Biochemist: What surface does this antibody Fv cover on its target, a MerR transcriptional regulator from Azospirillaceae?

Target: MPDGAPVTAVEETYTISQLAEAFELTPRTIRYYEDEGLLTPRREGQQRVYTHRDWARLKLIMRGKRLGFTIAGIKDFLDLYEVGDAQVPQMRFLLKSARDRITTLEQQLRDVQQTLVDLKDIESLVVDHLAKKGALDV

Starting design: VH: QVQLVQSGAEVKKPGSSVKVSCKASGYSSTDDDLNWVRQAPGQGLEWMGEIMPQVDHIYYNEKFKAKATITADKSTSTAYMELSSLRSEDTAVYYCARDDDPKTGGMAYWGQGTTVTVSS VL: DIQMTQSPSSLSASVGDRVTITCRASQDIDDLLNWYQQKPGKAPKLLIYYAKKLASGVPSRFSGSGSGTDFTFTISSLQPEDIATYFCQQDYDYTWTFGGGTKVEIK

Modelled complex:
Amino acid sequence: MPDGAPVTAVEETYTISQLAEAFELTPRTIRYYEDEGLLTPRREGQQRVYTHRDWARLKLIMRGKRLGFTIAGIKDFLDLYEVGDAQVPQMRFLLKSARDRITTLEQQLRDVQQTLVDLKDIESLVVDHLAKKGALDV
Amino acid sequence: QVQLVQSGAEVKKPGSSVKVSCKASGYSSTDDDLNWVRQAPGQGLEWMGEIMPQVDHIYYNEKFKAKATITADKSTSTAYMELSSLRSEDTAVYYCARDDDPKTGGMAYWGQGTTVTVSS
Amino acid sequence: DIQMTQSPSSLSASVGDRVTITCRASQDIDDLLNWYQQKPGKAPKLLIYYAKKLASGVPSRFSGSGSGTDFTFTISSLQPEDIATYFCQQDYDYTWTFGGGTKVEIK
Repeated sequence: MPDGAPVTAVEETYTISQLAEAFELTPRTIRYYEDEGLLTPRREGQQRVYTHRDWARLKLIMRGKRLGFTIAGIKDFLDLYEVGDAQVPQMRFLLKSARDRITTLEQQLRDVQQTLVDLKDIESLVVDHLAKKGALDV
Repeated sequence: QVQLVQSGAEVKKPGSSVKVSCKASGYSSTDDDLNWVRQAPGQGLEWMGEIMPQVDHIYYNEKFKAKATITADKSTSTAYMELSSLRSEDTAVYYCARDDDPKTGGMAYWGQGTTVTVSS
Repeated sequence: DIQMTQSPSSLSASVGDRVTITCRASQDIDDLLNWYQQKPGKAPKLLIYYAKKLASGVPSRFSGSGSGTDFTFTISSLQPEDIATYFCQQDYDYTWTFGGGTKVEIK
């Protein structure tokens, strides 16, 4: 997990545009995550300073989004990593959410597989028809 | 190439409302943020608001918060902006705009604009 | 709201001239500034983002520089098709604001 962030002899810092470009986000989206409490960058004067901690938190946010969690679910996920405090009700909620997503994704996979089968059947029929008429290309 | 196609020009009386549509044509993505910008005759540009589908959130310019309602229909790849209680000062061209892929943070693609004229 | 002060409001230049437009923000906005071109009757077109990065398909004669509060947009060699109004825009704050525009004409 920590290998995604640059490492230097001095604490590496980033601007919001550097962070946005690295994660293929916009500055607005990063600030939205700040508003929701998912990021808490340091301030140096008027400027926000993002560190490798913020980089790591963004990686986790993007992972949670890819898994289909809500903002609230992502916040719970981040809290698990930050404090190392696994309260049983919070863990049960996360487990249920993950199982629901797994079930949904498994059904989506079955649907995509069926679509692919159906299209391959159509392909075979068209190829066979063209071959019978001497019109087959590769 | 993404194209944004807006609804046609509208002539409205004061006190009425209007709903402007913005449909993505060609390859459609409902995950990208969409902005609304207005331009009164002979004037500059004013940002009105942004709908952010990935996080299910809408930001409004406070100036327009009581005037405009931004919505989207993901099934048709169409966004809408409704303007209520129209006044002559609401006469303007209204644009929708979205970012590029890869993202720039700006408004890379713009609709053709919808002229709304409010006259008594 | 962050006020964007753009100057000049208009200018005339000859084909081939170097054209410079400035934009000043009322507070530090990092490099979160965009430049747009708008031709009469048309929608704006994004030219520059993050103060200095060229948008896709934009000719290299366009450039931008600056950070903090003071920003510059340059056309290195003005072409006839560059007749337009140019706007800066900040995307630092939740409320995005534009400069007043600079109308560029050919002498």

Structural biologist: A mostly helical patch, including target residues Glu21, Arg28, Arg31, Tyr32 and Asp35. Every structure and outcome here is computed, not measured. Numbering is sequential along each chain, and VH or VL marks the antibody's residues.

Biochemist: Take phenylalanine in place of VL Leu32, which packs against the target's Ile16 and Pro27, plus alanine in place of VL Asp93, which grazes Arg28.

Structural biologist: Predicted affinity falls sharply, and no reliable pose emerges. The ring may crowd its site, or the lost charge may matter; the pair can't be separated.

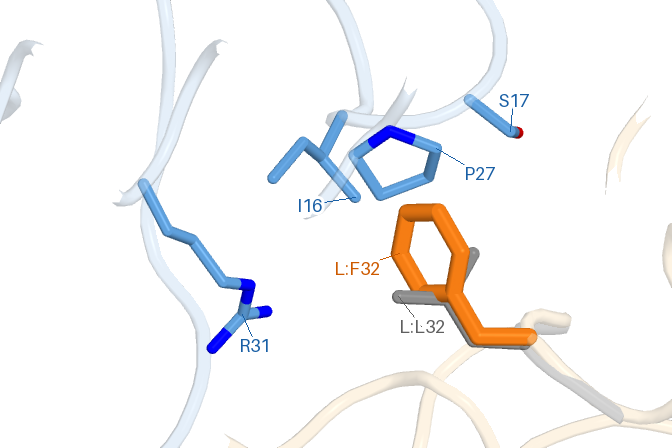
Phenylalanine in place of VL Leu32, overlaid on the earlier pose, with the old side chain gray, the new orange, and target Ile16, Ser17, Pro27 and Arg31 blue. These views use one predicted model apiece and draw its polar contacts as dashes; a bond that most other predictions lack is treated as absent in the text.

Biochemist: What about histidine in place of VH Gly105, which brushes the target's Thr26 and Pro27?

Structural biologist: This mutant is expected to be a weaker binder. Histidine packs on Pro27 and VL gains contacts, but VH Lys103 loses Leu25 and Thr26. Perhaps the bulk displaces the loop.

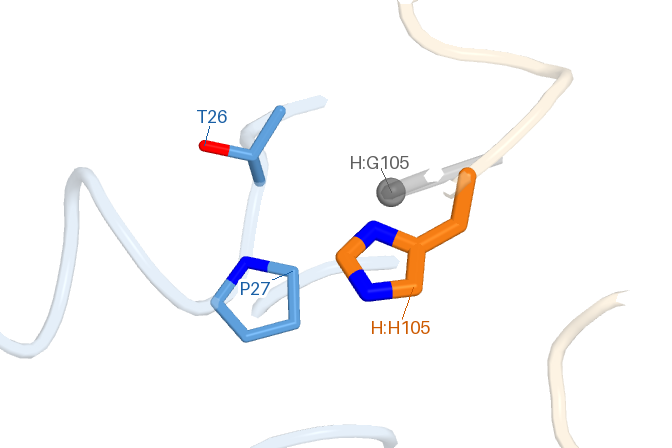
Histidine in place of VH Gly105, with target Thr26 and Pro27.

Biochemist: VL Tyr50 lies against the target's Ser17, Glu21 and Pro27. What does glycine do there?

Structural biologist: Predicted affinity falls, and the pose becomes uncertain. Removing the ring probably leaves a gap.

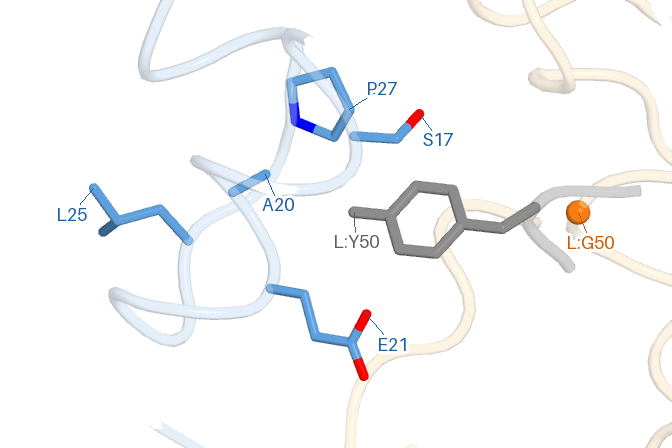
Glycine in place of VL Tyr50, with target Ser17, Glu21 and Pro27.

Biochemist: And asparagine in place of that tyrosine?

Structural biologist: It too is expected to bind more weakly, with no dependable pose. A short amide apparently can't replace a broad packing surface.

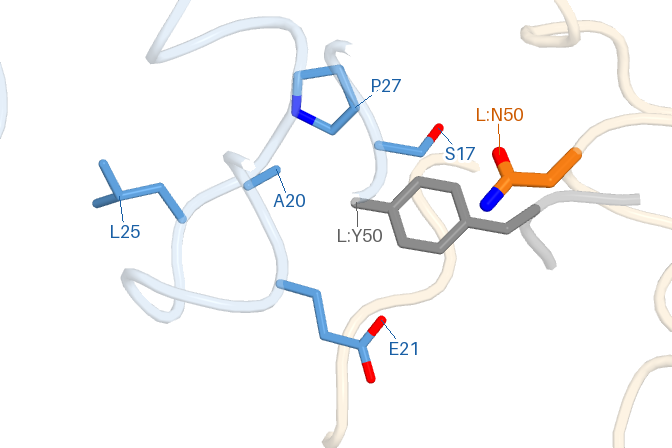
Asparagine in place of VL Tyr50, with target Ser17, Glu21 and Pro27.

Biochemist: Consider aspartate in place of VL Tyr94, which packs on the target's Arg31 and Asp35, hydrogen-bonds to Asp35, and makes a backbone hydrogen bond with Arg28.

Structural biologist: Predicted affinity rises, making this the incumbent, the best so far and the base for further substitutions. Aspartate keeps the backbone bond and forms a salt bridge with Arg31, which seems to outweigh repulsion from nearby Asp35.

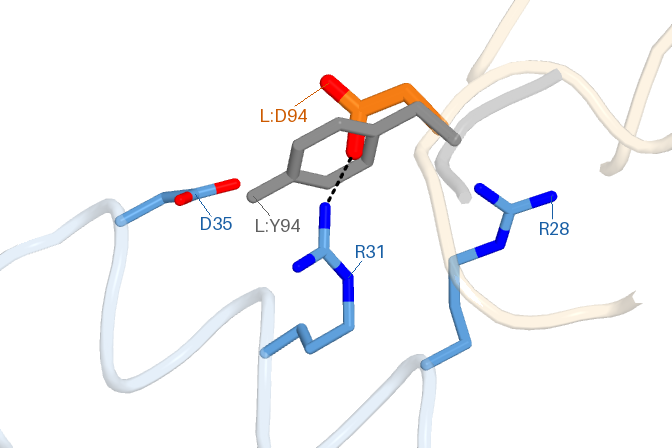
Aspartate in place of VL Tyr94, with target Arg28, Arg31 and Asp35.

Biochemist: How about leucine in place of VH His57, which rests on the target's Tyr32?

Structural biologist: That is expected to be a weaker binder than the incumbent. Leucine still touches Tyr32, but VH Val55 loses Tyr33. A branched, nonpolar side chain may sit awkwardly here.

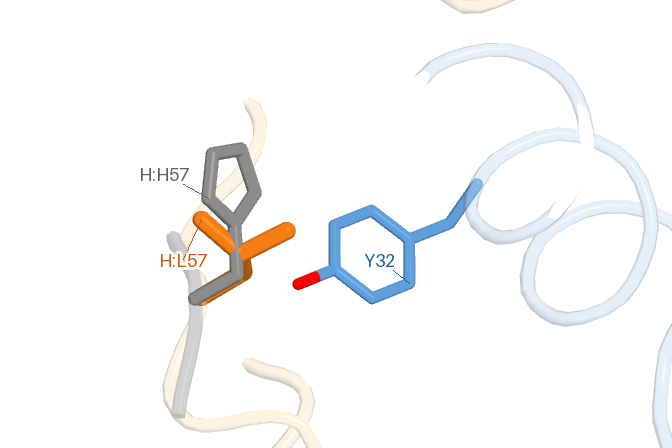
Leucine in place of VH His57, with target Tyr32.

Biochemist: And tyrosine in place of VH Val55, which contacts the target's Tyr32 and Tyr33?

Structural biologist: The mutant is expected to be a stronger binder and becomes the incumbent. Tyrosine keeps both contacts, reaches Thr29, Lys65 and Ile71, and hydrogen-bonds to Tyr33. It likely fills space that valine leaves empty.

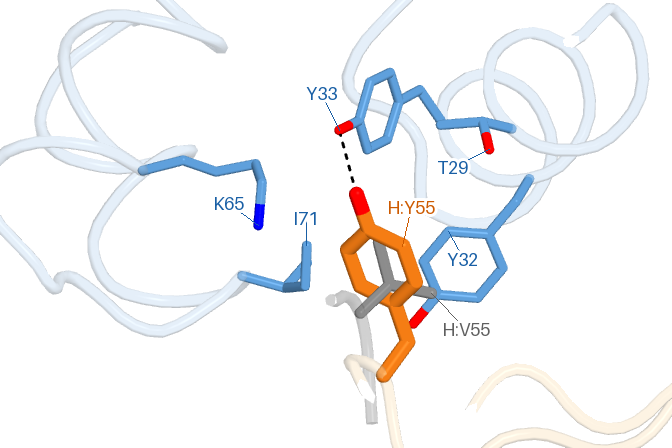
Tyrosine in place of VH Val55, with target Thr29, Tyr32, Tyr33, Lys65 and Ile71.

Biochemist: VH Lys103 packs against the target's Leu25 and Thr26. What happens with proline in its place?

Structural biologist: Predicted affinity barely moves, so the incumbent stays. Proline keeps both contacts and, with VH Pro102, reaches Glu24, while VH Tyr59 loses its hydrogen bond to Asp35. Lysine's charge seems dispensable.

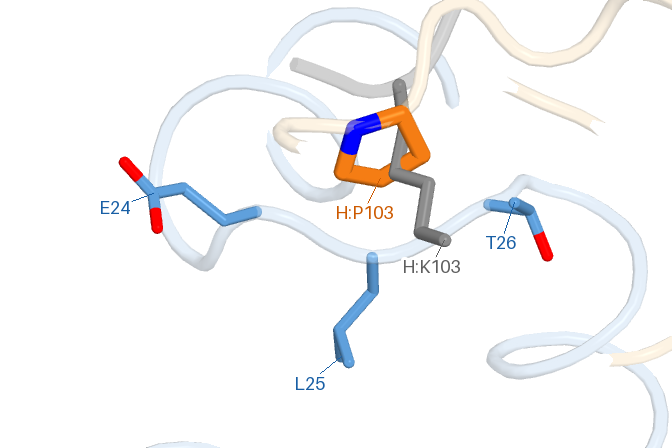
Proline in place of VH Lys103, with target Glu24, Leu25 and Thr26.

Biochemist: What of glycine in place of VL Tyr49, a framework residue without steady target contact?

Structural biologist: Predicted binding is about the same. Glycine makes no lasting contact either, and gains and losses elsewhere may cancel.

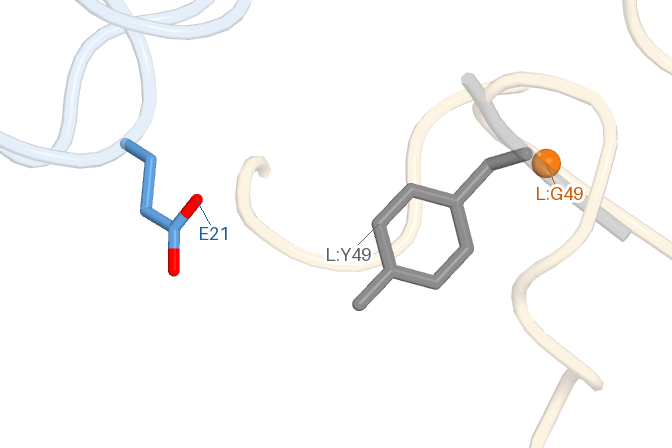
Glycine in place of VL Tyr49, with target Glu21.

Biochemist: Suppose glutamine goes in place of VL Tyr49, with asparagine in place of VH Tyr59, which packs on the target's Arg28 and hydrogen-bonds to Asp35.

Structural biologist: Predicted affinity falls. Asparagine only skims Arg28, glutamine has no steady contact, and VL Asp94 loses a salt bridge it makes with Arg28 in the incumbent. I suspect the loss of VH Tyr59, though it isn't isolated.

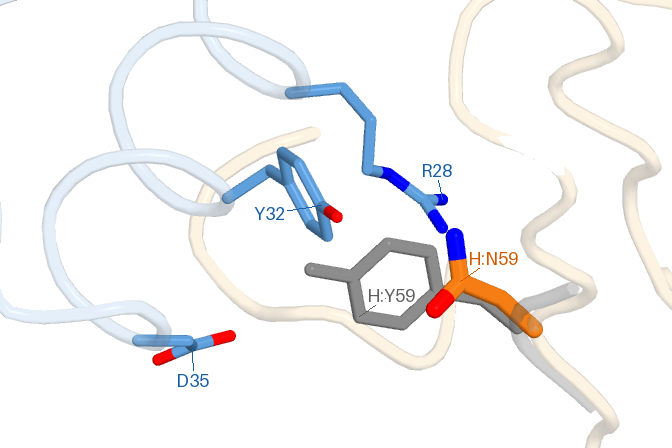
Asparagine in place of VH Tyr59, with target Arg28, Tyr32 and Asp35.

Biochemist: What about lysine in place of VH His57, against the target's Tyr32?

Structural biologist: Expected affinity holds level. Lysine keeps that contact, though VH Trp47 loses Arg28. Unlike leucine, lysine and histidine both pair packing surface with polar groups, which may suit this spot.

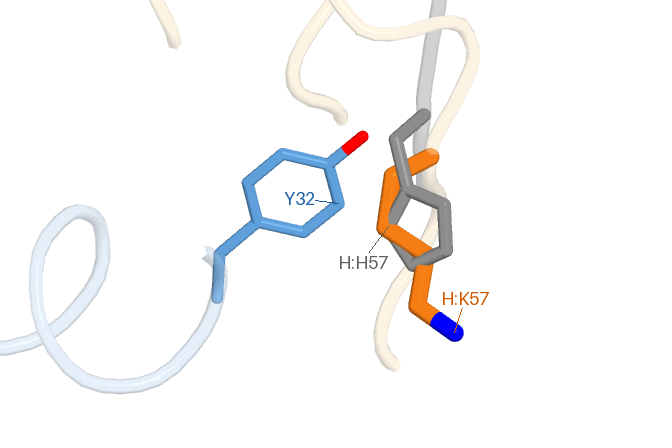
Lysine in place of VH His57, with target Tyr32.

Biochemist: Take methionine in place of VH Tyr59, the partner of Arg28 and Asp35, plus lysine in place of VL Tyr50, which covers Ser17, Glu21 and Pro27.

Structural biologist: A weaker binder is expected. Lysine hydrogen-bonds to Ser17 and forms a salt bridge with Glu21 but gives up Pro27, while methionine hardly reaches Arg28. The polar gains seemingly don't repay two lost rings, though either substitution could be responsible.

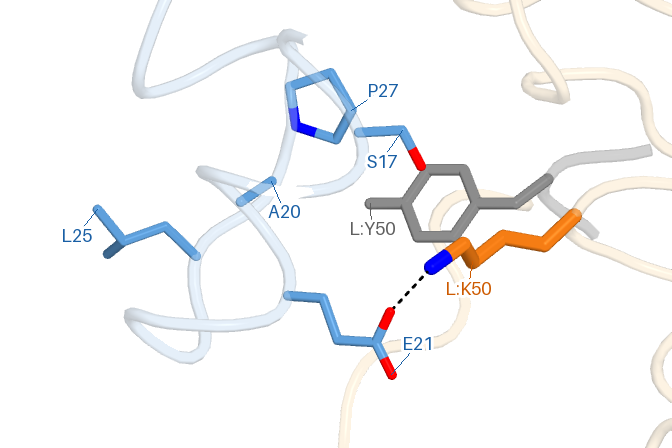
Lysine in place of VL Tyr50, with target Ser17, Glu21 and Pro27.

Biochemist: How about glutamate in place of both VH Asp33, which grazes the target's Thr29, and VL Asp93, now making a backbone hydrogen bond with Arg31?

Structural biologist: Predicted affinity is essentially unchanged. VH Glu33 remains marginal, while VL Glu93 forms salt bridges with Arg31 and Arg48. Losses elsewhere, including VL Asp91's backbone bond with Arg31, may offset them.

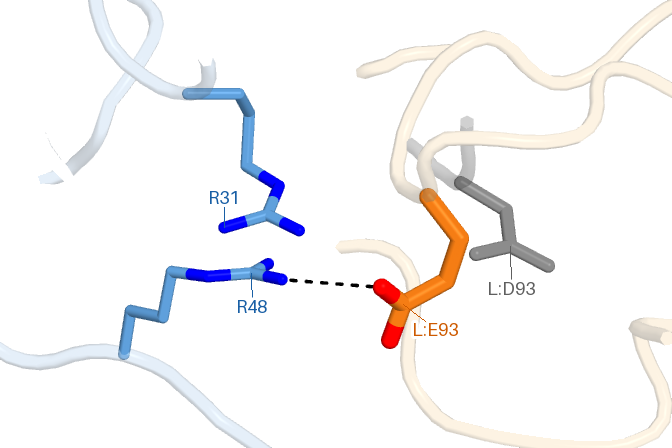
Glutamate in place of VL Asp93, with target Arg31 and Arg48.

Biochemist: VH Met52 packs on the target's Arg28 and Tyr32, and VL Tyr92 makes backbone hydrogen bonds with Arg31 and Gln46. What about leucine in place of Met52 with glutamine in place of Tyr92?

Structural biologist: Predicted affinity rises, and this mutant takes over as incumbent. Leucine keeps both contacts, while glutamine keeps only the bond to Gln46's backbone. Contacts are lost overall, so they don't explain the gain, and neither substitution can be credited alone.

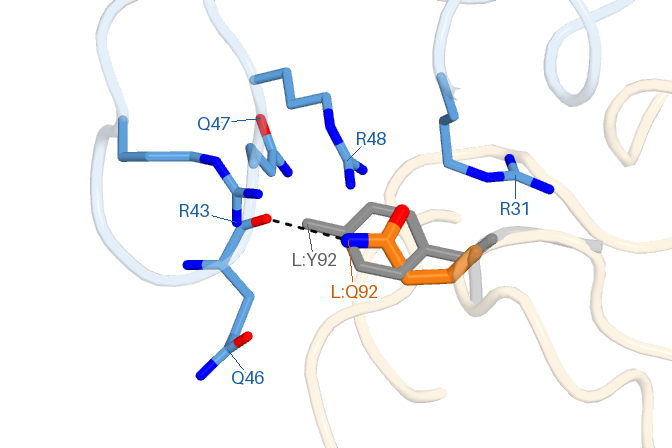
Glutamine in place of VL Tyr92, with target Arg31, Gln46 and Arg48.

Biochemist: And arginine in place of VL Lys53, which packs on the target's Glu21 and forms a salt bridge with it?

Structural biologist: No real change in affinity is predicted. The bridge persists, so either positive side chain seems to serve.

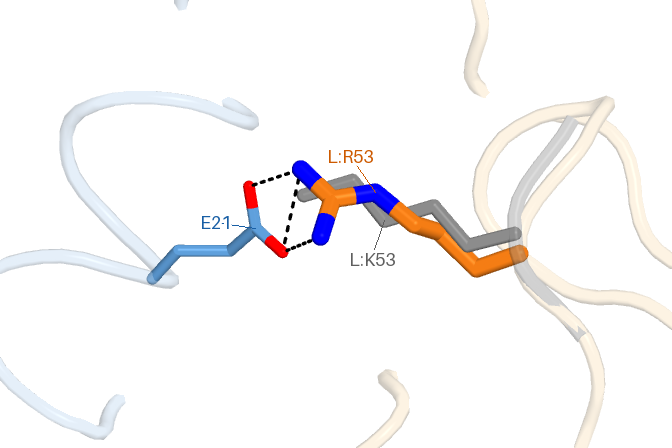
Arginine in place of VL Lys53, with target Glu21.

Biochemist: On this incumbent, what does lysine do in place of VH His57, still beside the target's Tyr32?

Structural biologist: Again, expected binding is comparable. Lysine holds Tyr32, and VH Tyr55 picks up Thr29, while VH Leu52 loses Tyr32 and VH Tyr59 its bond to Asp35. The trade looks roughly even.

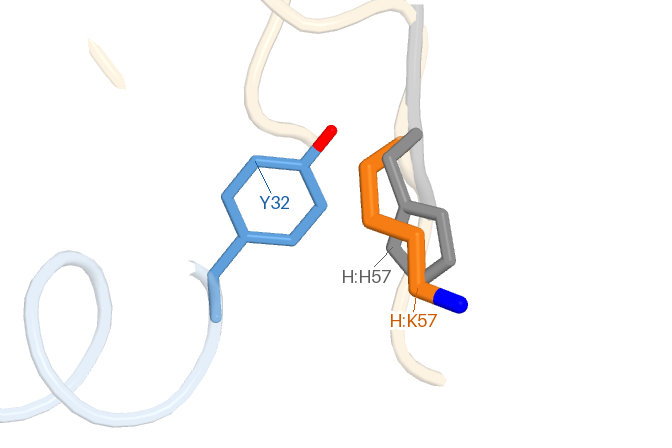
Lysine in place of VH His57, with target Tyr32.

Biochemist: Which design is best overall?

Structural biologist: The one carrying VH Leu52 and Tyr55 with VL Gln92 and Asp94. It is expected to be a far stronger binder than the start, though its modelled interface is only moderately confident.

Final design: VH: QVQLVQSGAEVKKPGSSVKVSCKASGYSSTDDDLNWVRQAPGQGLEWMGEILPQYDHIYYNEKFKAKATITADKSTSTAYMELSSLRSEDTAVYYCARDDDPKTGGMAYWGQGTTVTVSS VL: DIQMTQSPSSLSASVGDRVTITCRASQDIDDLLNWYQQKPGKAPKLLIYYAKKLASGVPSRFSGSGSGTDFTFTISSLQPEDIATYFCQQDQDDTWTFGGGTKVEIK

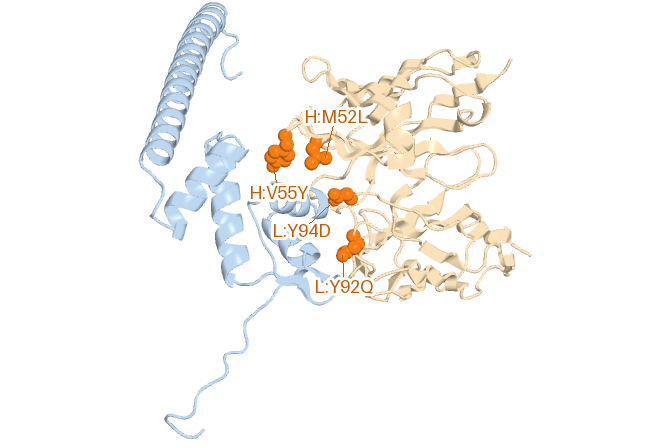
The final complex, target pale blue and binder pale orange, with side chains that differ from the start as orange spheres.

Biochemist: So what does this target want from a binder?

Structural biologist: The predictions favor acidic partners for its Arg28 and Arg31, supplied by VH Glu50, VL Asp91 and VL Asp94, and a positive side chain at VL 53 facing Glu21. They favor tyrosine at VH 55 against Tyr32, Tyr33 and Ile71, at VL 50 over Ser17, Glu21 and Pro27, and probably at VH 59 beside Arg28 and Asp35. VH 57 takes histidine or lysine, while VH Leu52 and VL Gln92 are supported only as a pair. They argue against small residues at VL 50, leucine at VH 57, histidine's bulk at VH 105, and combining phenylalanine at VL 32 with alanine at VL 93.